Engineer: The target is an MmcQ/YjbR family DNA-binding protein from Caulobacter.

Target sequence: MTPDAFIAIASGLAMVKAKTVLGAMRFAASGKTFATVGWPEAGWAVVKLAPADQGDLVSASAGVAPEPGERGRKGITLLHLRDVSEVTAKRVLIAAWQNALAPQHSVAKTG

Starting binder: QTPEEVLEALIEEANMGMGPPSPDTMRRLIRFLERKRAQAEVGSPKWRTIDGAIALAKAYLRRLEQ

Folding the sequences together gives this model.
Amino acid sequence: MTPDAFIAIASGLAMVKAKTVLGAMRFAASGKTFATVGWPEAGWAVVKLAPADQGDLVSASAGVAPEPGERGRKGITLLHLRDVSEVTAKRVLIAAWQNALAPQHSVAKTG
Amino acid sequence: QTPEEVLEALIEEANMGMGPPSPDTMRRLIRFLERKRAQAEVGSPKWRTIDGAIALAKAYLRRLEQ
């Protein structure tokens, strides 16, 4: 899919704020960045997913992969937009947006 | 916008709130800035802002790699 189509989906989510710097666009909900388009370069996006959602979406989808290393294990997910379908983009963006709206807590204890 | 503001915003975009950027993230960010500088008119205010942001990013990378 095109970057503009992905941006349109992200912009359609409720309570989303967007900011553009040098052609890379950052999307935030509740002050938490959940997606960036045009990063690390043109044709790419990055999203932050809960690790369980990441696993499901990576397994089910072309063009969706965890970032290599510890950041990927924590949910940082790369999208190669030319390989991503509109259906996949909607699933990924809704999951990332829901994660941004959820409370974030330390995992040092059960709770 | 200043070179500092541009770099800070791009670090936030790249890091997604995951703490300080890695050397690999900074190298990717420098390549991104170099591509954007190449698209800007040499000597323009935009070109100078990007050029300054590159200098700051390279200095930061050097500190990470010490």

Analyst: Every structure and binding outcome here is a computational prediction, not an assay result.

Engineer: What does the binder swap F32→V do?

Analyst: Predicted binding is greatly reduced. F32, on helix 2, lies against target L22, A24 and W39, and with valine the binder has no reliable placement. The smaller side chain probably cannot span that hydrophobic patch.

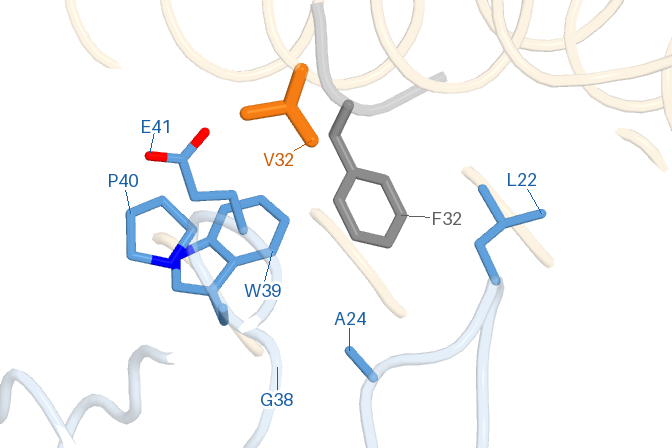
F32→V, with the old side chain gray, the new one orange, and target residues including L22, A24 and W39 blue. Throughout, dashed lines are the polar contacts of just the one model drawn; a bond that most other predictions lack is treated as absent in the text.

Engineer: And K36→Y, one turn along?

Analyst: The calculation strongly disfavors it. Lysine rests against target L22 and hydrogen-bonds to its backbone, whereas tyrosine leaves the complex uncertain. A rigid ring may be unable to do both jobs.

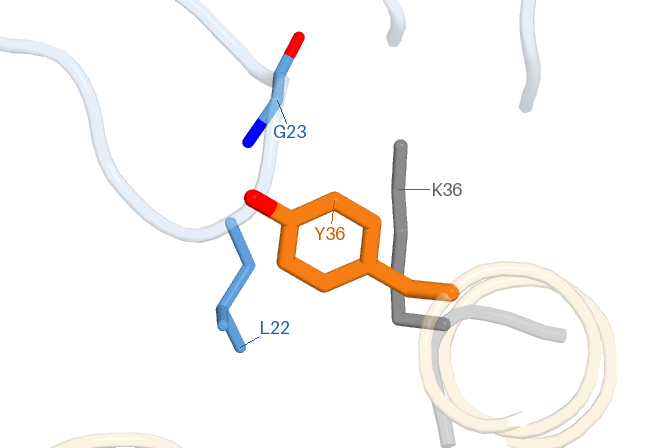
K36→Y beside target L22 and G23.

Engineer: What about E41→P in a binder loop?

Analyst: Predicted binding is essentially unchanged, so the start remains the running best. Neither residue keeps contact with the target. Elsewhere, binder N15 loses a hydrogen bond to target R71, and binder R28 approaches that like charge, at no evident cost.

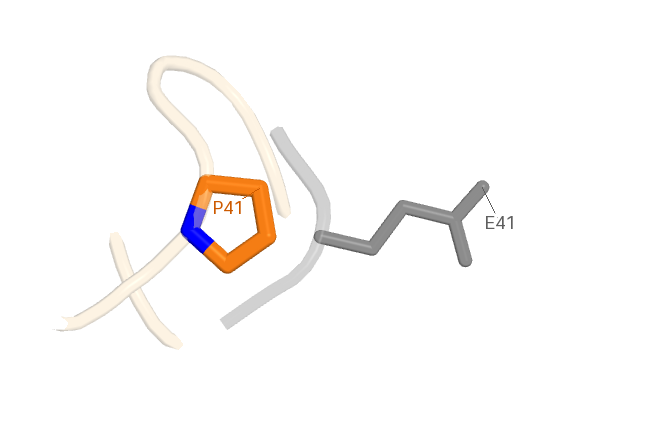
E41→P, with no target residue near enough to draw.

Engineer: How does I50→W fare on helix 3?

Analyst: It is predicted to be very damaging. Isoleucine touches target L22, and the variant has no dependable bound arrangement. The indole is probably too bulky for that space.

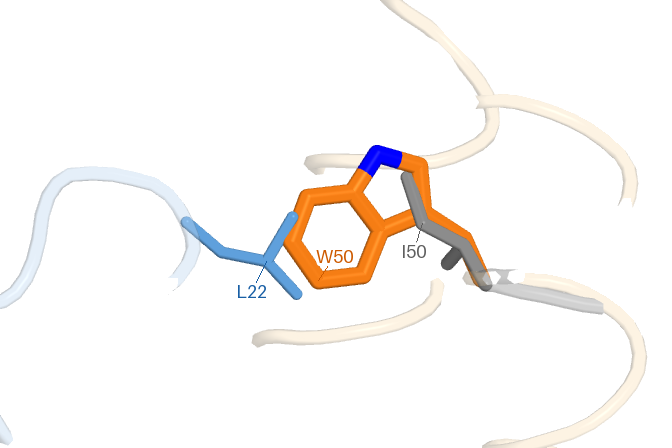
I50→W near target L22, with the variant laid onto the earlier design's pose.

Engineer: And L10→W on helix 1?

Analyst: Predicted binding is sharply reduced. Leucine sits against target V21, but with tryptophan the binder cannot be placed with confidence. This suggests limited room for a large ring.

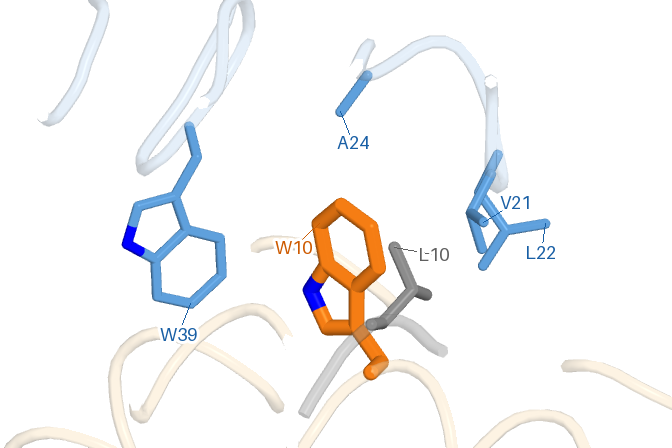
L10→W among target V21, L22, A24 and W39.

Engineer: What happens with V6→W?

Analyst: It is heavily disfavored by the calculation. Valine meets target L22, while the variant finds no convincing fit. Tryptophan may crowd a site suited to a small hydrophobic group.

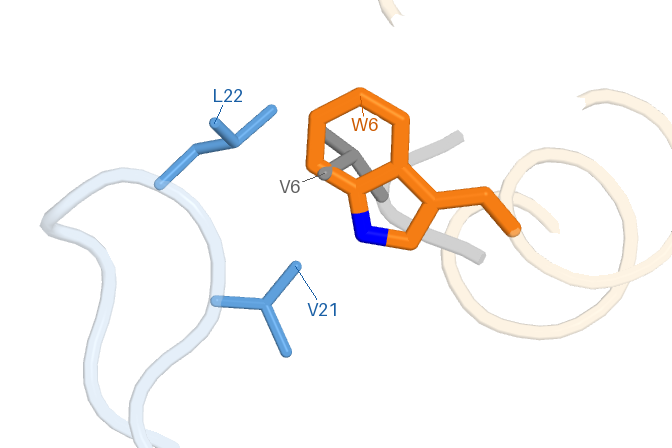
V6→W next to target V21 and L22.

Engineer: What about L29→I on helix 2?

Analyst: Predicted binding is improved, making this the running best. Both isomers lie against target W39. Binder V6 gains contact with target V21, while binder E13 loses its backbone hydrogen bond to target T36 and binder R35 its salt bridge to target E41. These contacts don't clearly explain the gain.

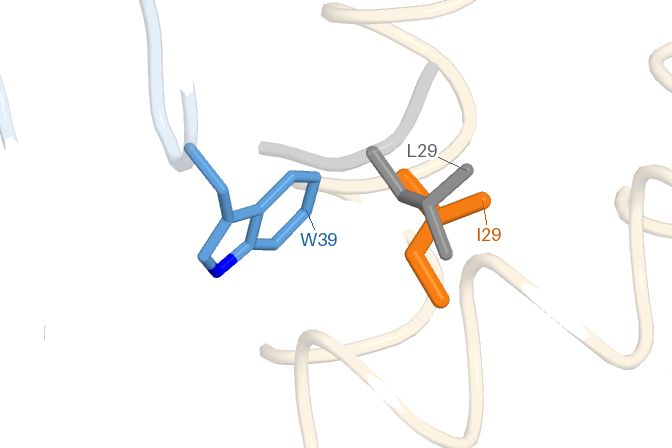
L29→I against target W39.

Engineer: On that background, what does T25→I do?

Analyst: It is predicted to be advantageous and is carried forward. Threonine at this helix 2 position has no lasting target contact, whereas isoleucine meets target R71, plausibly covering the arginine's hydrocarbon stem. Binder F32 also picks up target A24, although binder V6 loses target V21 and L22, and binder M16 loses target A35.

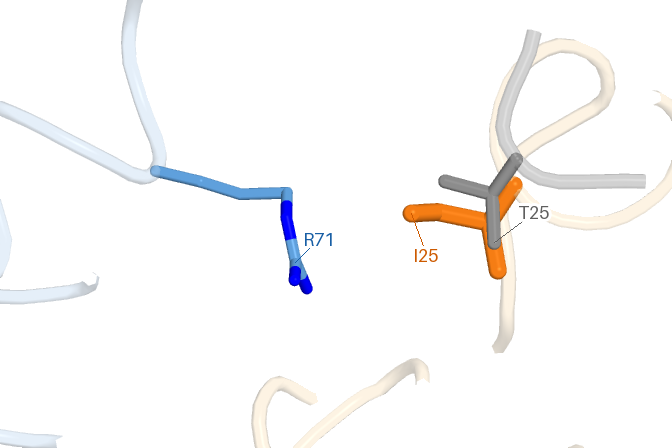
T25→I beside target R71.

Engineer: How does I50→M compare with the running best?

Analyst: Predicted binding is much reduced. Methionine still touches target L22, and the only contact lost is between binder F32 and target A24, which hardly explains so large a drop. Taken with the tryptophan trial, it suggests that isoleucine's compact, branched shape matters.

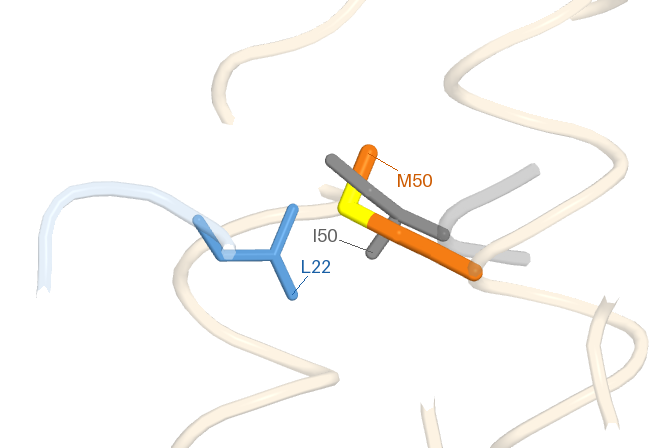
I50→M near target L22.

Engineer: And I25→Q?

Analyst: The calculation disfavors it by a wide margin. Glutamine keeps the contact with target R71, while binder E13 loses target A24. Reaching the arginine seems insufficient: nonpolar isoleucine outperforms both polar residues seen here.

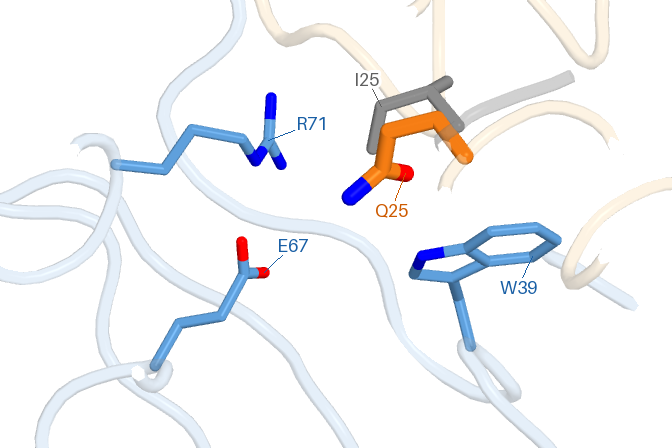
I25→Q with target W39, E67 and R71.

Engineer: What comes of E13→L on helix 1?

Analyst: Predicted binding is greatly improved, and the swap joins the running best. Glutamate contacts target A24, R26 and T36 and hydrogen-bonds to the backbone of target M25. Leucine gives up that bond, keeps the three contacts and adds packing against target M25 and W39. It probably suits this largely nonpolar patch because it avoids the cost of burying a charge. Binder V6 and M16 also regain target L22 and A35, respectively, while binder R28 comes near the like charge of target R71.

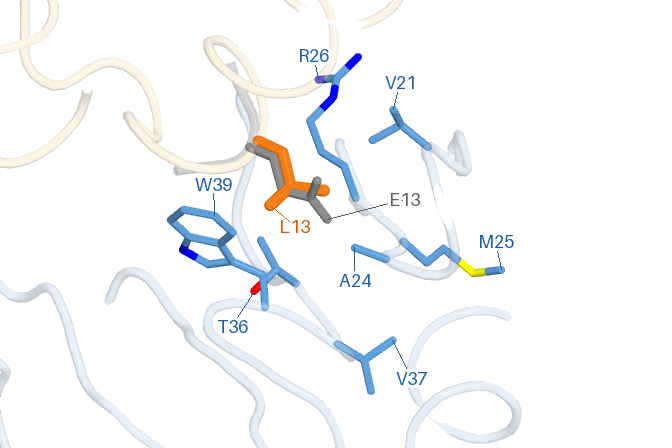
E13→L among target residues including A24, M25, R26, T36 and W39.

Engineer: What about reversing a charge on helix 2 with R35→D?

Analyst: It is predicted to be tolerated, without benefit, so arginine stays. Arginine hydrogen-bonds to the backbone of target P40, while aspartate has no persistent partner. That bond apparently contributes little.

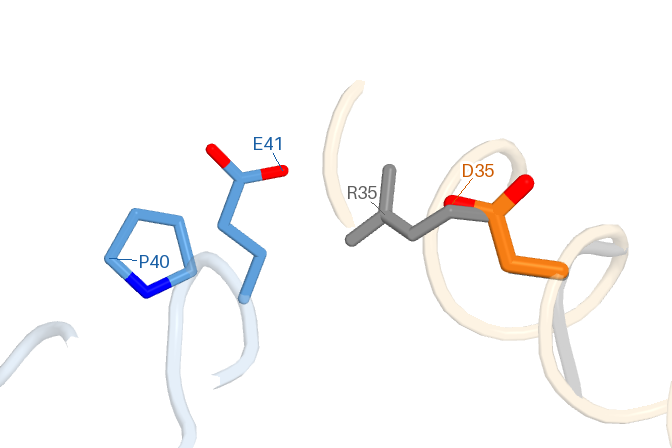
R35→D near target P40 and E41.

Engineer: And G17→D, in the loop after helix 1?

Analyst: Predicted binding is about unchanged, and glycine is retained. Glycine only grazes target K48, whereas aspartate forms a hydrogen bond to the backbone of target T33. The cost of stripping water from the carboxylate may offset the new bond.

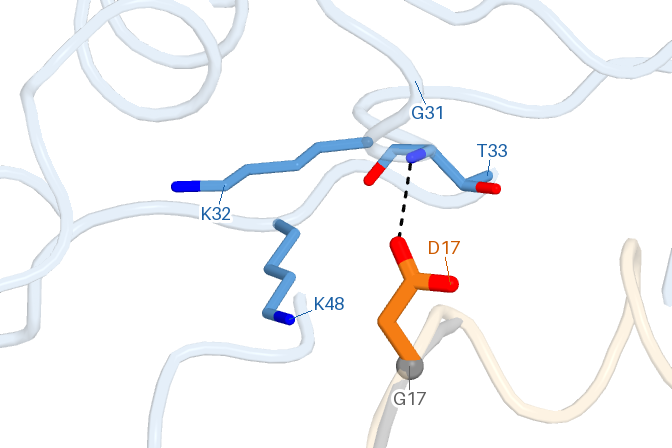
G17→D with target G31, K32, T33 and K48.

Engineer: Does Q39→E on helix 2 matter?

Analyst: The calculation neither favors nor disfavors it, so the running best stands. Neither side chain steadily engages the target, which may be why the added charge makes little difference.

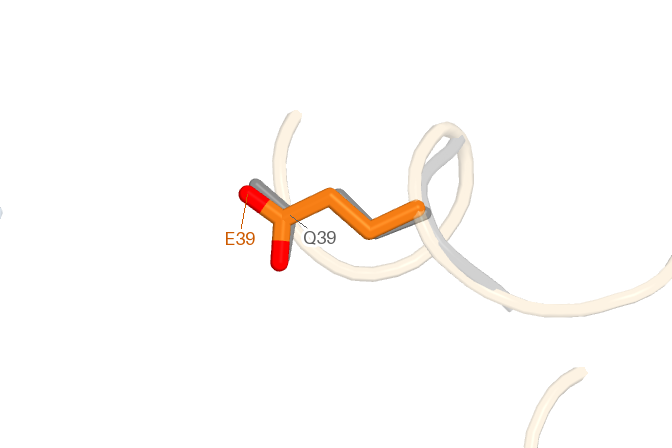
Q39→E, with no target residue within drawing range.

Engineer: How about R35→K?

Analyst: This is predicted to be tolerated, with no real gain, and is not kept. A salt bridge to target E41 replaces the hydrogen bond to target P40. With arginine, lysine and aspartate all comparable, charge here seems unimportant.

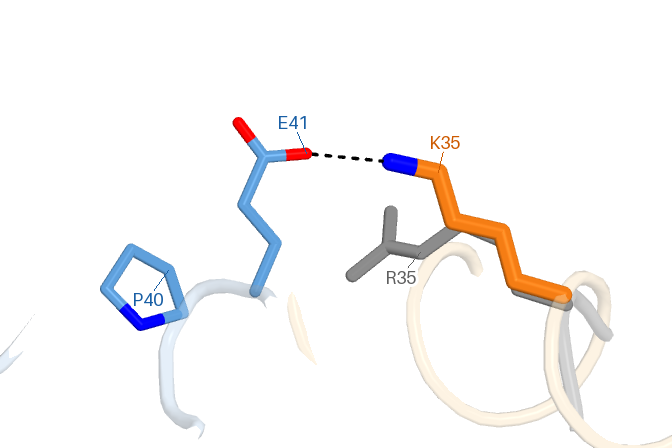
R35→K beside target P40 and E41.

Engineer: What does L10→Y do?

Analyst: It is predicted to be highly damaging. Tyrosine keeps leucine's contact with target V21, hydrogen-bonds to that residue's backbone and reaches target L22, A24 and W39. However, binder V6 and F32 both lose target L22, with F32 gaining target P40, and binder L13 loses target M25. As with tryptophan, the ring may be too large, making its own contacts at its neighbors' expense.

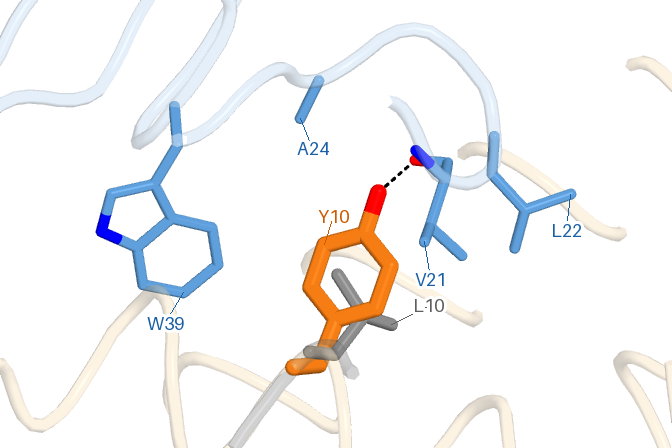
L10→Y among target V21, L22, A24 and W39.

Engineer: And K46→E on helix 3?

Analyst: Predicted binding is effectively unchanged, so lysine remains. Either residue merely brushes target L22, whose uncharged side chain presumably has little preference between them.

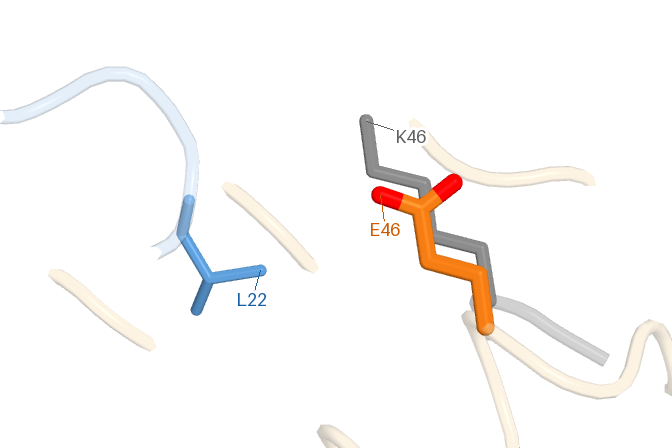
K46→E near target L22.

Engineer: Which design comes out best overall?

Analyst: The one carrying E13→L/T25→I/L29→I. Its predicted binding is greatly improved over the start, and its interface is modelled with confidence.

Final binder: QTPEEVLEALIELANMGMGPPSPDIMRRIIRFLERKRAQAEVGSPKWRTIDGAIALAKAYLRRLEQ

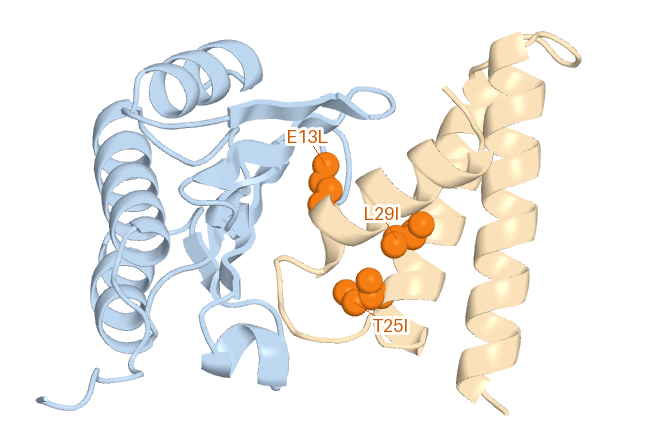
The whole final complex, with the target pale blue, the binder pale orange and the side chains from E13→L/T25→I/L29→I as orange spheres.

Engineer: So what does this target want from a binder?

Analyst: The predictions favor well-fitted hydrophobic side chains around target V21, L22, A24 and W39. On the binder, that means leucine rather than glutamate at 13, isoleucine at 29, and the phenylalanine ring at 32. They also favor isoleucine at 25 against target R71, compact aliphatic residues at binder V6, L10 and I50, and lysine at 36, which both lies along target L22 and bonds to its backbone.

In the final model, binder M16 nestles among target T33 to A35, V46 to K48 and I76, with binder M18 against target K74 and I76. Binder E12 and R28 form salt bridges with target R26 and E67, respectively. No trial varies those positions, so their preferences are untested.

The predictions argue against tryptophan at binder 6, 10 or 50, tyrosine at 10 or 36, methionine at 50, valine at 32 and a polar residue at 25. The swaps at binder 17, 35, 39, 41 and 46 make little difference, even when they add a hydrogen bond or salt bridge. The predicted gains come from nonpolar side chains of suitable size and shape.